Interviewer: The target is a YopX protein domain-containing protein: MGVRRSDYLIIGYDIGYDQYHPDKYDEFEELNEIKEEGKLTYLIDFMNGEYFFVGEIIKCDEEGINGFGTVCLEEHSYEFIDSRMRVKRYIKEKFGMKNVLPRLYLINHFS

The starting nanobody, numbered sequentially like the target, is: QVQLVESGGGLVQPGRSLRLSCAASGYDFTFGYMAWYRQAPGKQRELVASIILNGRANYADSVKGRFTISRDNGKNTVYLQMNSLKPEDTAVYYCNVEPRRYWGQGTQVTVSS

Predicted complex (target, then binder):
């Protein structure tokens, strides 16, 4: 019996699995269910409890078999910078974390 | 095709114990996240306990020390041992695997004198 893999390319930040609170699960469900390009999402490591990513999706492959093709990101584009700032602002407002620096992550997410 | 079957509910007196089981079938993956929720009449569904693949468990404050969640990955089954039951534990208990994705039909637990 195996696990499922979904692949994500995000501009995001790992706020730490310990930010996940079971008493407040409904607060996290809104974004945890969103898996669309251009949308803010959560990726929570329910395998090993090692991460809780908050970020905007650049690419996703929910079945882990299709791949992304060729992806070109210009690090200094306004789109990249704006995405980073939106994520930073969200994390500050929702989790009270200041001075985070969202980065580009390729995540093989197992569930 | 994923089916979740809860069992173990019933009517018990306060202070007694019940053990709930939920078996998943209809596919060949081990779930990372397994959980029990409950819903009492007139209330919102609430998380009771969750457990991830490596065995790390989390509990609602109202059940800590009384309830224990566990899992058997070989059988794709999650359990809830409920000790020292109180009338306020009365609810329909639902098995959940993958957050918000797959739910069982629920099993009634009634704790009454």
């Amino acid at each position: 019996m195996g696990v499922r893999r979904s692949d994500y390319l995000i501009i995001g930040y790992d706020i730490g699995y310990d930010q996940y609170h079971p008493d407040k699960y409904d607060e996290f469900e809104e974004l945890n269910e969103i898996k669309e390009e251009g949308k803010l999402t959560y990726l929570i490591d329910f395998m090993n409890g090692e991460y809780f990513f908050v970020g905007e999706i650049i690419k996703c492959d929910e079945e882990g078999i299709n791949g992304f093709g060729t992806v070109c990101l210009e690090e200094h584009s306004y789109e990249f910078i704006d995405s980073r700032m939106r994520v930073k602002r969200y994390i500050k407002e929702k989790f009270g974390m200041k001075n985070v620096l969202p980065r580009l992550y390729l995540i093989n997410h197992f569930s | 095709q994923v089916q979740l079957v809860e069992s173990g509910g019933g009517l018990v007196q306060p202070g007694r114990s019940l053990r709930l089981s939920c078996a998943a079938s209809g596919y060949d993956f081990t779930f990372g996240y397994m959980a029990w929720y409950r819903q009492a009449p007139g209330k919102q569904r609430e998380l009771v306990a969750s457990i991830i693949l490596n065995g790390r468990a989390n509990y609602a404050d109202s059940v800590k020390g009384r309830f224990t969640i566990s899992r058997d990955n070989g059988k794709n089954t999650v359990y809830l041992q409920m000790n020292s039951l109180k009338p306020e534990d009365t609810a329909v208990y639902y098995c959940n695997v993958e957050p918000r994705r797959y739910w069982g039909q629920g099993t009634q637990v009634t704790v009454s004198s």

Designer: All structures and binding effects here are model predictions, so experiments might show something different.

Interviewer: Take F to Y at position 29 in CDR1 and N to Y at position 58 in CDR2. F29 rests on target G2 and R4, and N58 on target P22. How does this design compare with the start?

Designer: It outperforms it in predicted affinity and becomes the working design. Y29 keeps the R4 contact, while Y58 covers P22 and hydrogen-bonds to target D23. Tyrosine's ring and hydroxyl plausibly suit a proline beside an acid, though either replacement could be responsible.

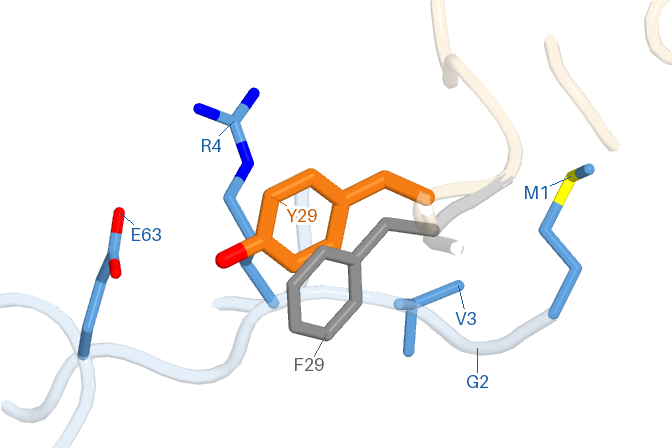
F to Y at position 29 near target G2, R4 and E63, with the old side chain gray, the new orange and the target blue. Here and below, any dashes link polar atoms that lie close in one sampled model; the text goes by what most predictions agree on, which may be fewer bonds.

Interviewer: Next are Y to R at position 33 in CDR1 and R to Y at position 100 in CDR3. Y33 lies against target F46, and R100 grazes target D26. Is the effect positive, negative or null?

Designer: Positive, by prediction, so both carry forward. R33 keeps F46, reaches target Y25 and hydrogen-bonds to target Y20. Y100 only brushes target R4 and E63, and binder Y58 loses its hydrogen bond. Arginine may suit this spot because it can lie along aromatic rings while bringing positive charge to an acidic neighborhood.

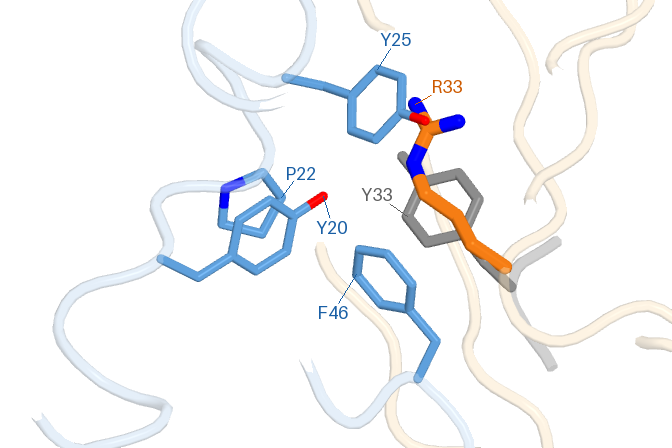
Y to R at position 33, with target Y20, Y25 and F46.

Interviewer: Consider Y to F at position 29 and L to F at position 53 in CDR2. Y29 now touches target V3 and R4 and hydrogen-bonds to E63. L53 touches target M47 and makes a backbone hydrogen bond with F46. Does binding become less effective?

Designer: Yes, far less in the prediction, which finds no reliable placement for the binder. F29 cannot bond to E63, but the starting design accommodates it, so I suspect crowding at 53.

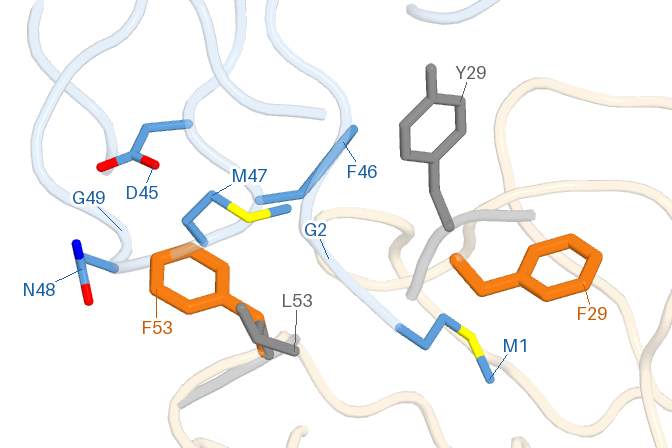
Y to F at position 29 and L to F at position 53, overlaid on the earlier pose near target G2, F46 and M47.

Interviewer: Do G to S at position 32 and L to Y at position 53 strengthen or weaken the complex? G32 skims target F46, M47 and S111, and L53 sits against M47.

Designer: They greatly weaken the modelled complex, leaving its arrangement uncertain. A ring at 53 may again be too bulky, or serine may not fit where glycine does.

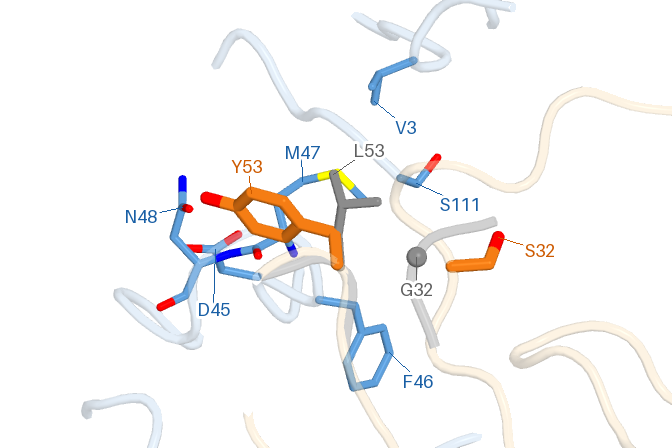
G to S at position 32 and L to Y at position 53, overlaid on the earlier pose near target F46, M47 and S111.

Interviewer: What about T to I at position 30 and N to Q at position 54? T30 bonds backbone to backbone with target G2. N54 does so with target M47, and also hydrogen-bonds to N48's backbone. Is affinity gained or lost?

Designer: Much predicted affinity is lost, and no convincing complex emerges. Glutamine's extra length might misplace the amide, but the isoleucine could equally be responsible.

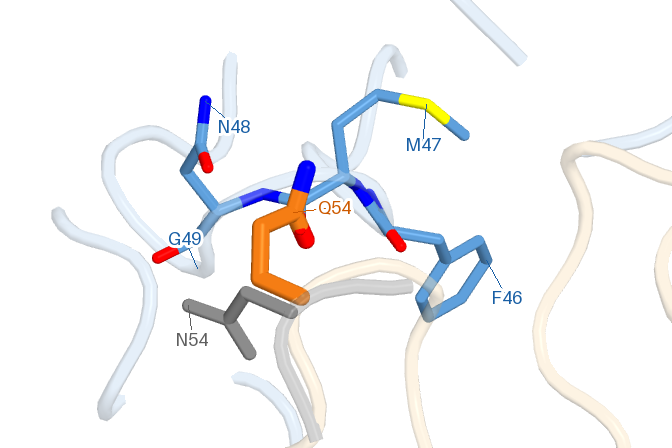
N to Q at position 54, overlaid on the earlier pose near target M47 and N48.

Interviewer: Suppose the only differences are D to S at position 28 and L to A at position 53. D28 lightly touches target M1 and G2, and L53 meets target F46 and M47. Does binding stay the same?

Designer: No, it is predicted to increase, making this the working design. S28 remains peripheral, and A53 keeps both the backbone bond and the M47 contact. A small side chain may be all that 53 needs. Still, the contacts don't explain the gain: some vanish, including binder R56's salt bridge to target D18.

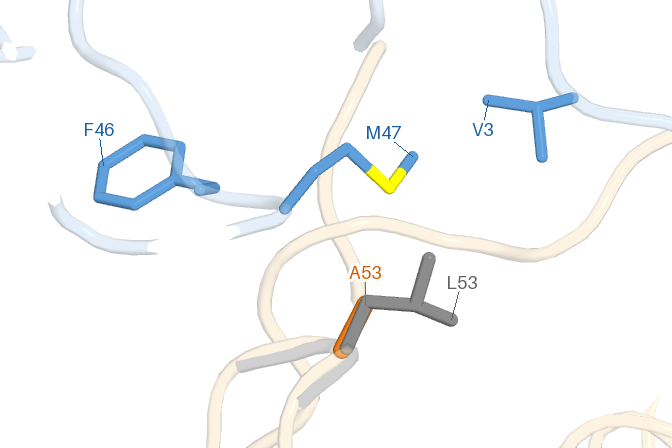
L to A at position 53, with target V3, F46 and M47.

Interviewer: How does a design with S to Q at position 28 and N to S at position 54 compare? S28 grazes the target's N-terminus, while N54 holds target M47 and N48.

Designer: It falls far short of the working design in predicted affinity. Q28 gains a backbone bond to target G2, and S54 keeps the one to M47, but the hydrogen bond and packing with N48 disappear. Serine is probably too short to replace the amide.

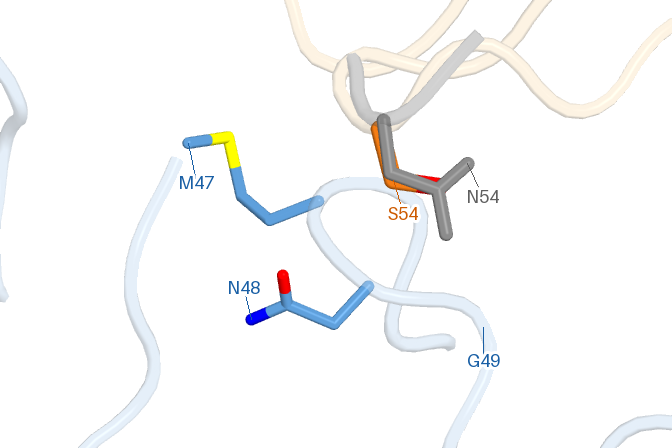
N to S at position 54, with target M47, N48 and G49.

Interviewer: What is the effect of I to M at position 52 and Y to D at position 58? I52 leans on target F46, and Y58 on target P22 and D23.

Designer: Strongly negative in the prediction, with no trustworthy binding position. Aspartate removes the ring and would put a negative charge near D23. Flexible methionine may also support F46 less well.

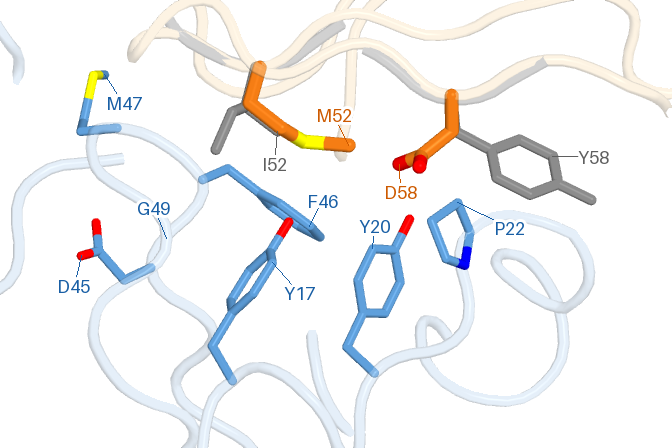
I to M at position 52 and Y to D at position 58, overlaid on the earlier pose near target Y17, P22 and F46.

Interviewer: Do Y to G at position 29 and R to Y at position 33 make the binder less effective? Y29 spans target G2, V3, R4 and E63, and R33 lies against target Y25 and F46.

Designer: Yes, much less, as modelled, and the binder shifts. G29 only skims G2, while Y33 touches target Y20 and F46 but misses Y25. Glycine has no side chain to cover the N-terminal patch, which likely contributes.

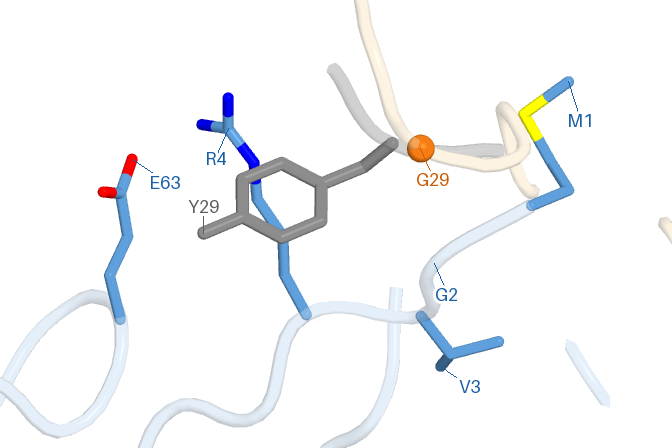
Y to G at position 29, with target G2, V3, R4 and E63.

Interviewer: Take R to Y at position 33 with Y to N at position 58, where the current residues contact target Y25 and F46, and P22 and D23, respectively. Is the complex stronger or weaker?

Designer: Much weaker, by prediction. Y33 meets P22 and F46, and N58 hardly reaches P22. Binder Y29 and E98 also lose hydrogen bonds to target E63 and N32, suggesting that these starting residues change how the other loops sit.

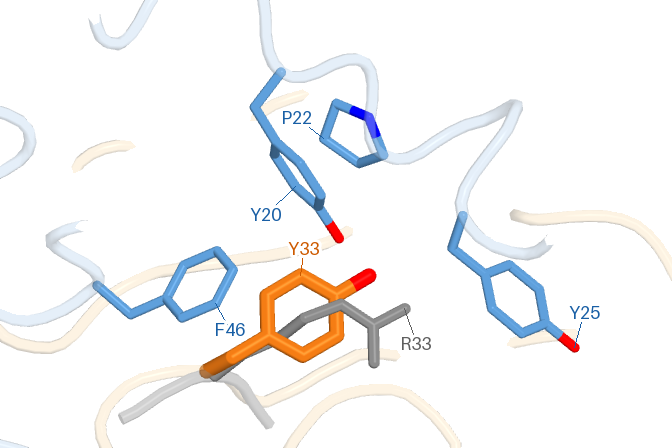
R to Y at position 33, with target P22, Y25 and F46.

Interviewer: Does F to L at position 31 with R to N at position 33 gain or lose affinity? F31 brushes target M47, and R33 bridges target Y25 and F46.

Designer: It loses a great deal of computed affinity. L31 makes no lasting contact, and N33 retains only F46. Asparagine lacks arginine's reach and charge, though F31 might also help shape its loop.

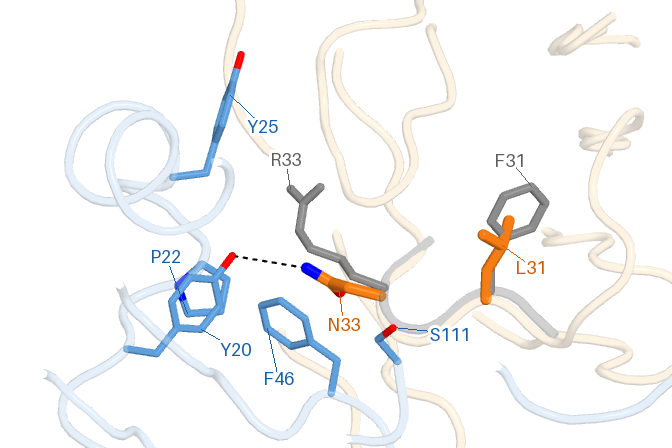
F to L at position 31 and R to N at position 33, with target Y20, Y25 and F46.

Interviewer: Would binding stay the same with R to K at position 56 and Y to L at position 58? R56 rests on target Y17, and Y58 on target P22 and D23.

Designer: No, it is expected to drop sharply. K56 scarcely meets Y17, and L58 keeps P22 but loses D23. Charge at 56 and hydrophobicity at 58 are together not enough, so the flat guanidinium and ring may matter.

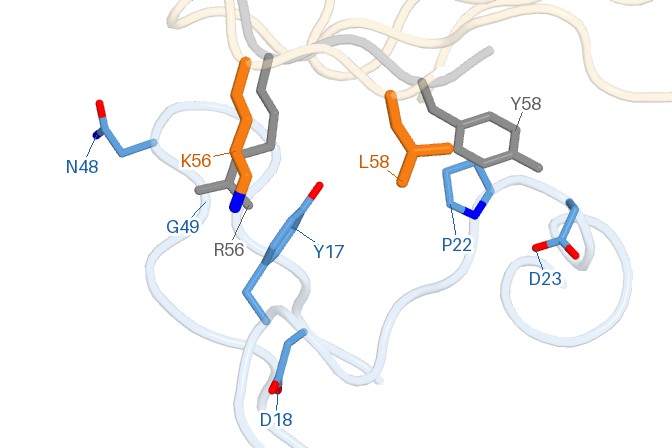
R to K at position 56 and Y to L at position 58, with target Y17, P22 and D23.

Interviewer: How about N to A at position 54 and R to N at position 56, which currently touch target M47 and N48, and Y17, respectively?

Designer: That design falls well below the working design in predicted binding. A54 keeps its backbone bond to M47 and still touches N48, but no longer hydrogen-bonds to it. N56 has no persistent contact. Both are probably too short to do the original jobs.

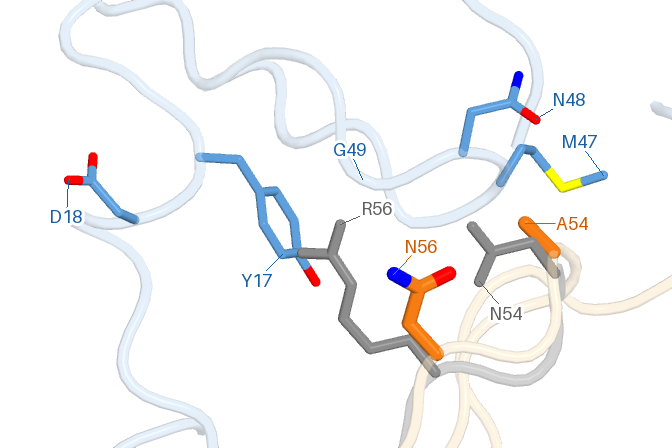
N to A at position 54 and R to N at position 56, with target Y17, M47 and N48.

Interviewer: What effect do Y to K at position 29 and Y to E at position 100 have? Y29 covers the target's N-terminus and bonds to E63, while Y100 now hydrogen-bonds to target R4.

Designer: A large negative one is predicted, and the binder's placement is unresolved. Lysine and glutamate could in principle pair with E63 and R4, but those charges apparently cannot make up for the lost rings.

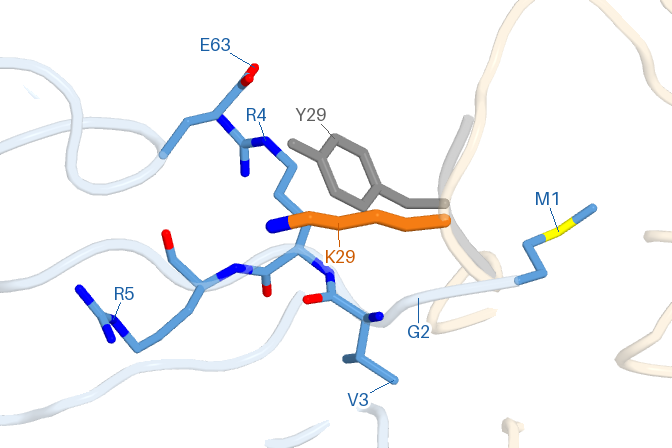
Y to K at position 29, overlaid on the earlier pose near target V3, R4 and E63.

Interviewer: Is the binder less effective with S to D at position 28 and R to Y at position 33? S28 skims target M1 and G2, and R33 contacts target Y25 and F46.

Designer: Yes, far less in the model. D28 stays peripheral, and Y33 keeps only F46. Binder Y58 regains its bond to target D23, but Y29 and E98 again lose theirs to target E63 and N32. The recurring decline points toward position 33, although it never changes alone.

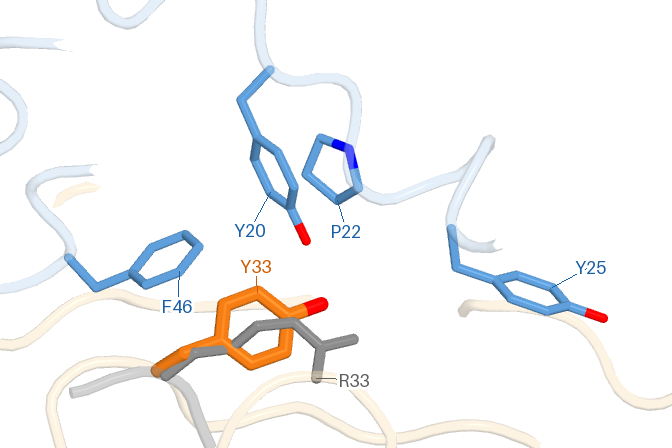
R to Y at position 33, with target Y20, Y25 and F46.

Interviewer: Do R to L at position 56 and P to V at position 99 strengthen or weaken the complex? R56 lies on target Y17, and P99 grazes target R4 and S111.

Designer: They weaken it severely in the prediction, which settles on no dependable arrangement. Leucine may be a poor substitute against Y17, and losing proline could loosen CDR3.

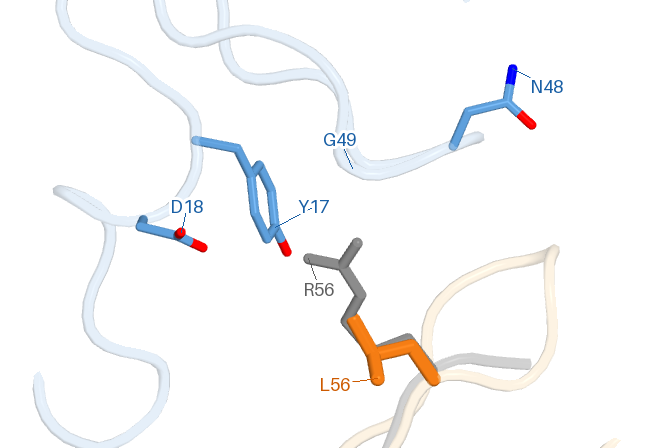
R to L at position 56, overlaid on the earlier pose near target Y17 and D18.

Interviewer: Is affinity gained or lost with A to Y at position 53 and Y to D at position 58? A53 meets target F46 and M47, and Y58 meets target P22 and D23.

Designer: Predicted affinity falls steeply, again without a credible placement. Crowding at 53 and repulsion from D23 are both plausible.

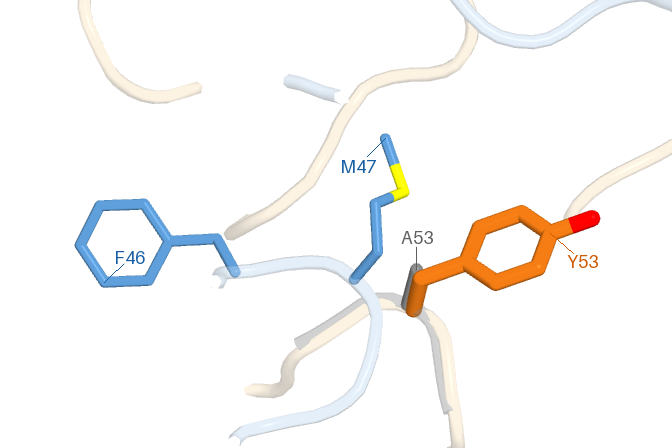
A to Y at position 53, overlaid on the earlier pose near target F46 and M47.

Interviewer: Which design is best overall?

Designer: The working design, which carries S28, Y29, R33, A53, Y58 and Y100. It has a confidently modelled interface and is predicted to bind far better than the start: QVQLVESGGGLVQPGRSLRLSCAASGYSYTFGRMAWYRQAPGKQRELVASIIANGRAYYADSVKGRFTISRDNGKNTVYLQMNSLKPEDTAVYYCNVEPYRYWGQGTQVTVSS

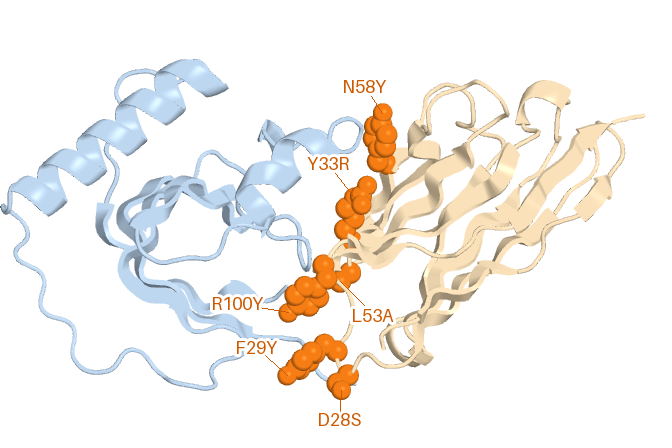
The final complex, with the target pale blue, the binder pale orange and side chains that differ from the start as orange spheres.

Interviewer: What does this target want from a binder?

Designer: The predictions favor a close fit to the target's F46 to N48 loop, with binder I52 against F46, a small residue at 53, and asparagine at 54 bonding to the loop's backbone. They favor arginine at 33 against target Y25 and F46, and at 56 against target Y17. Tyrosine suits 58, over target P22 and D23, and 29, over the target's N-terminus and E63. Binder T30, E98, Y100 and R101 add polar links to target G2, N32, R4 and E33, respectively.

The predictions disfavor rings at 53, acid at 58, and giving up the arginines at 33 and 56, the asparagine at 54 or the tyrosines at 29 and 58. Because the replacements all come in pairs, each single-position preference remains an inference.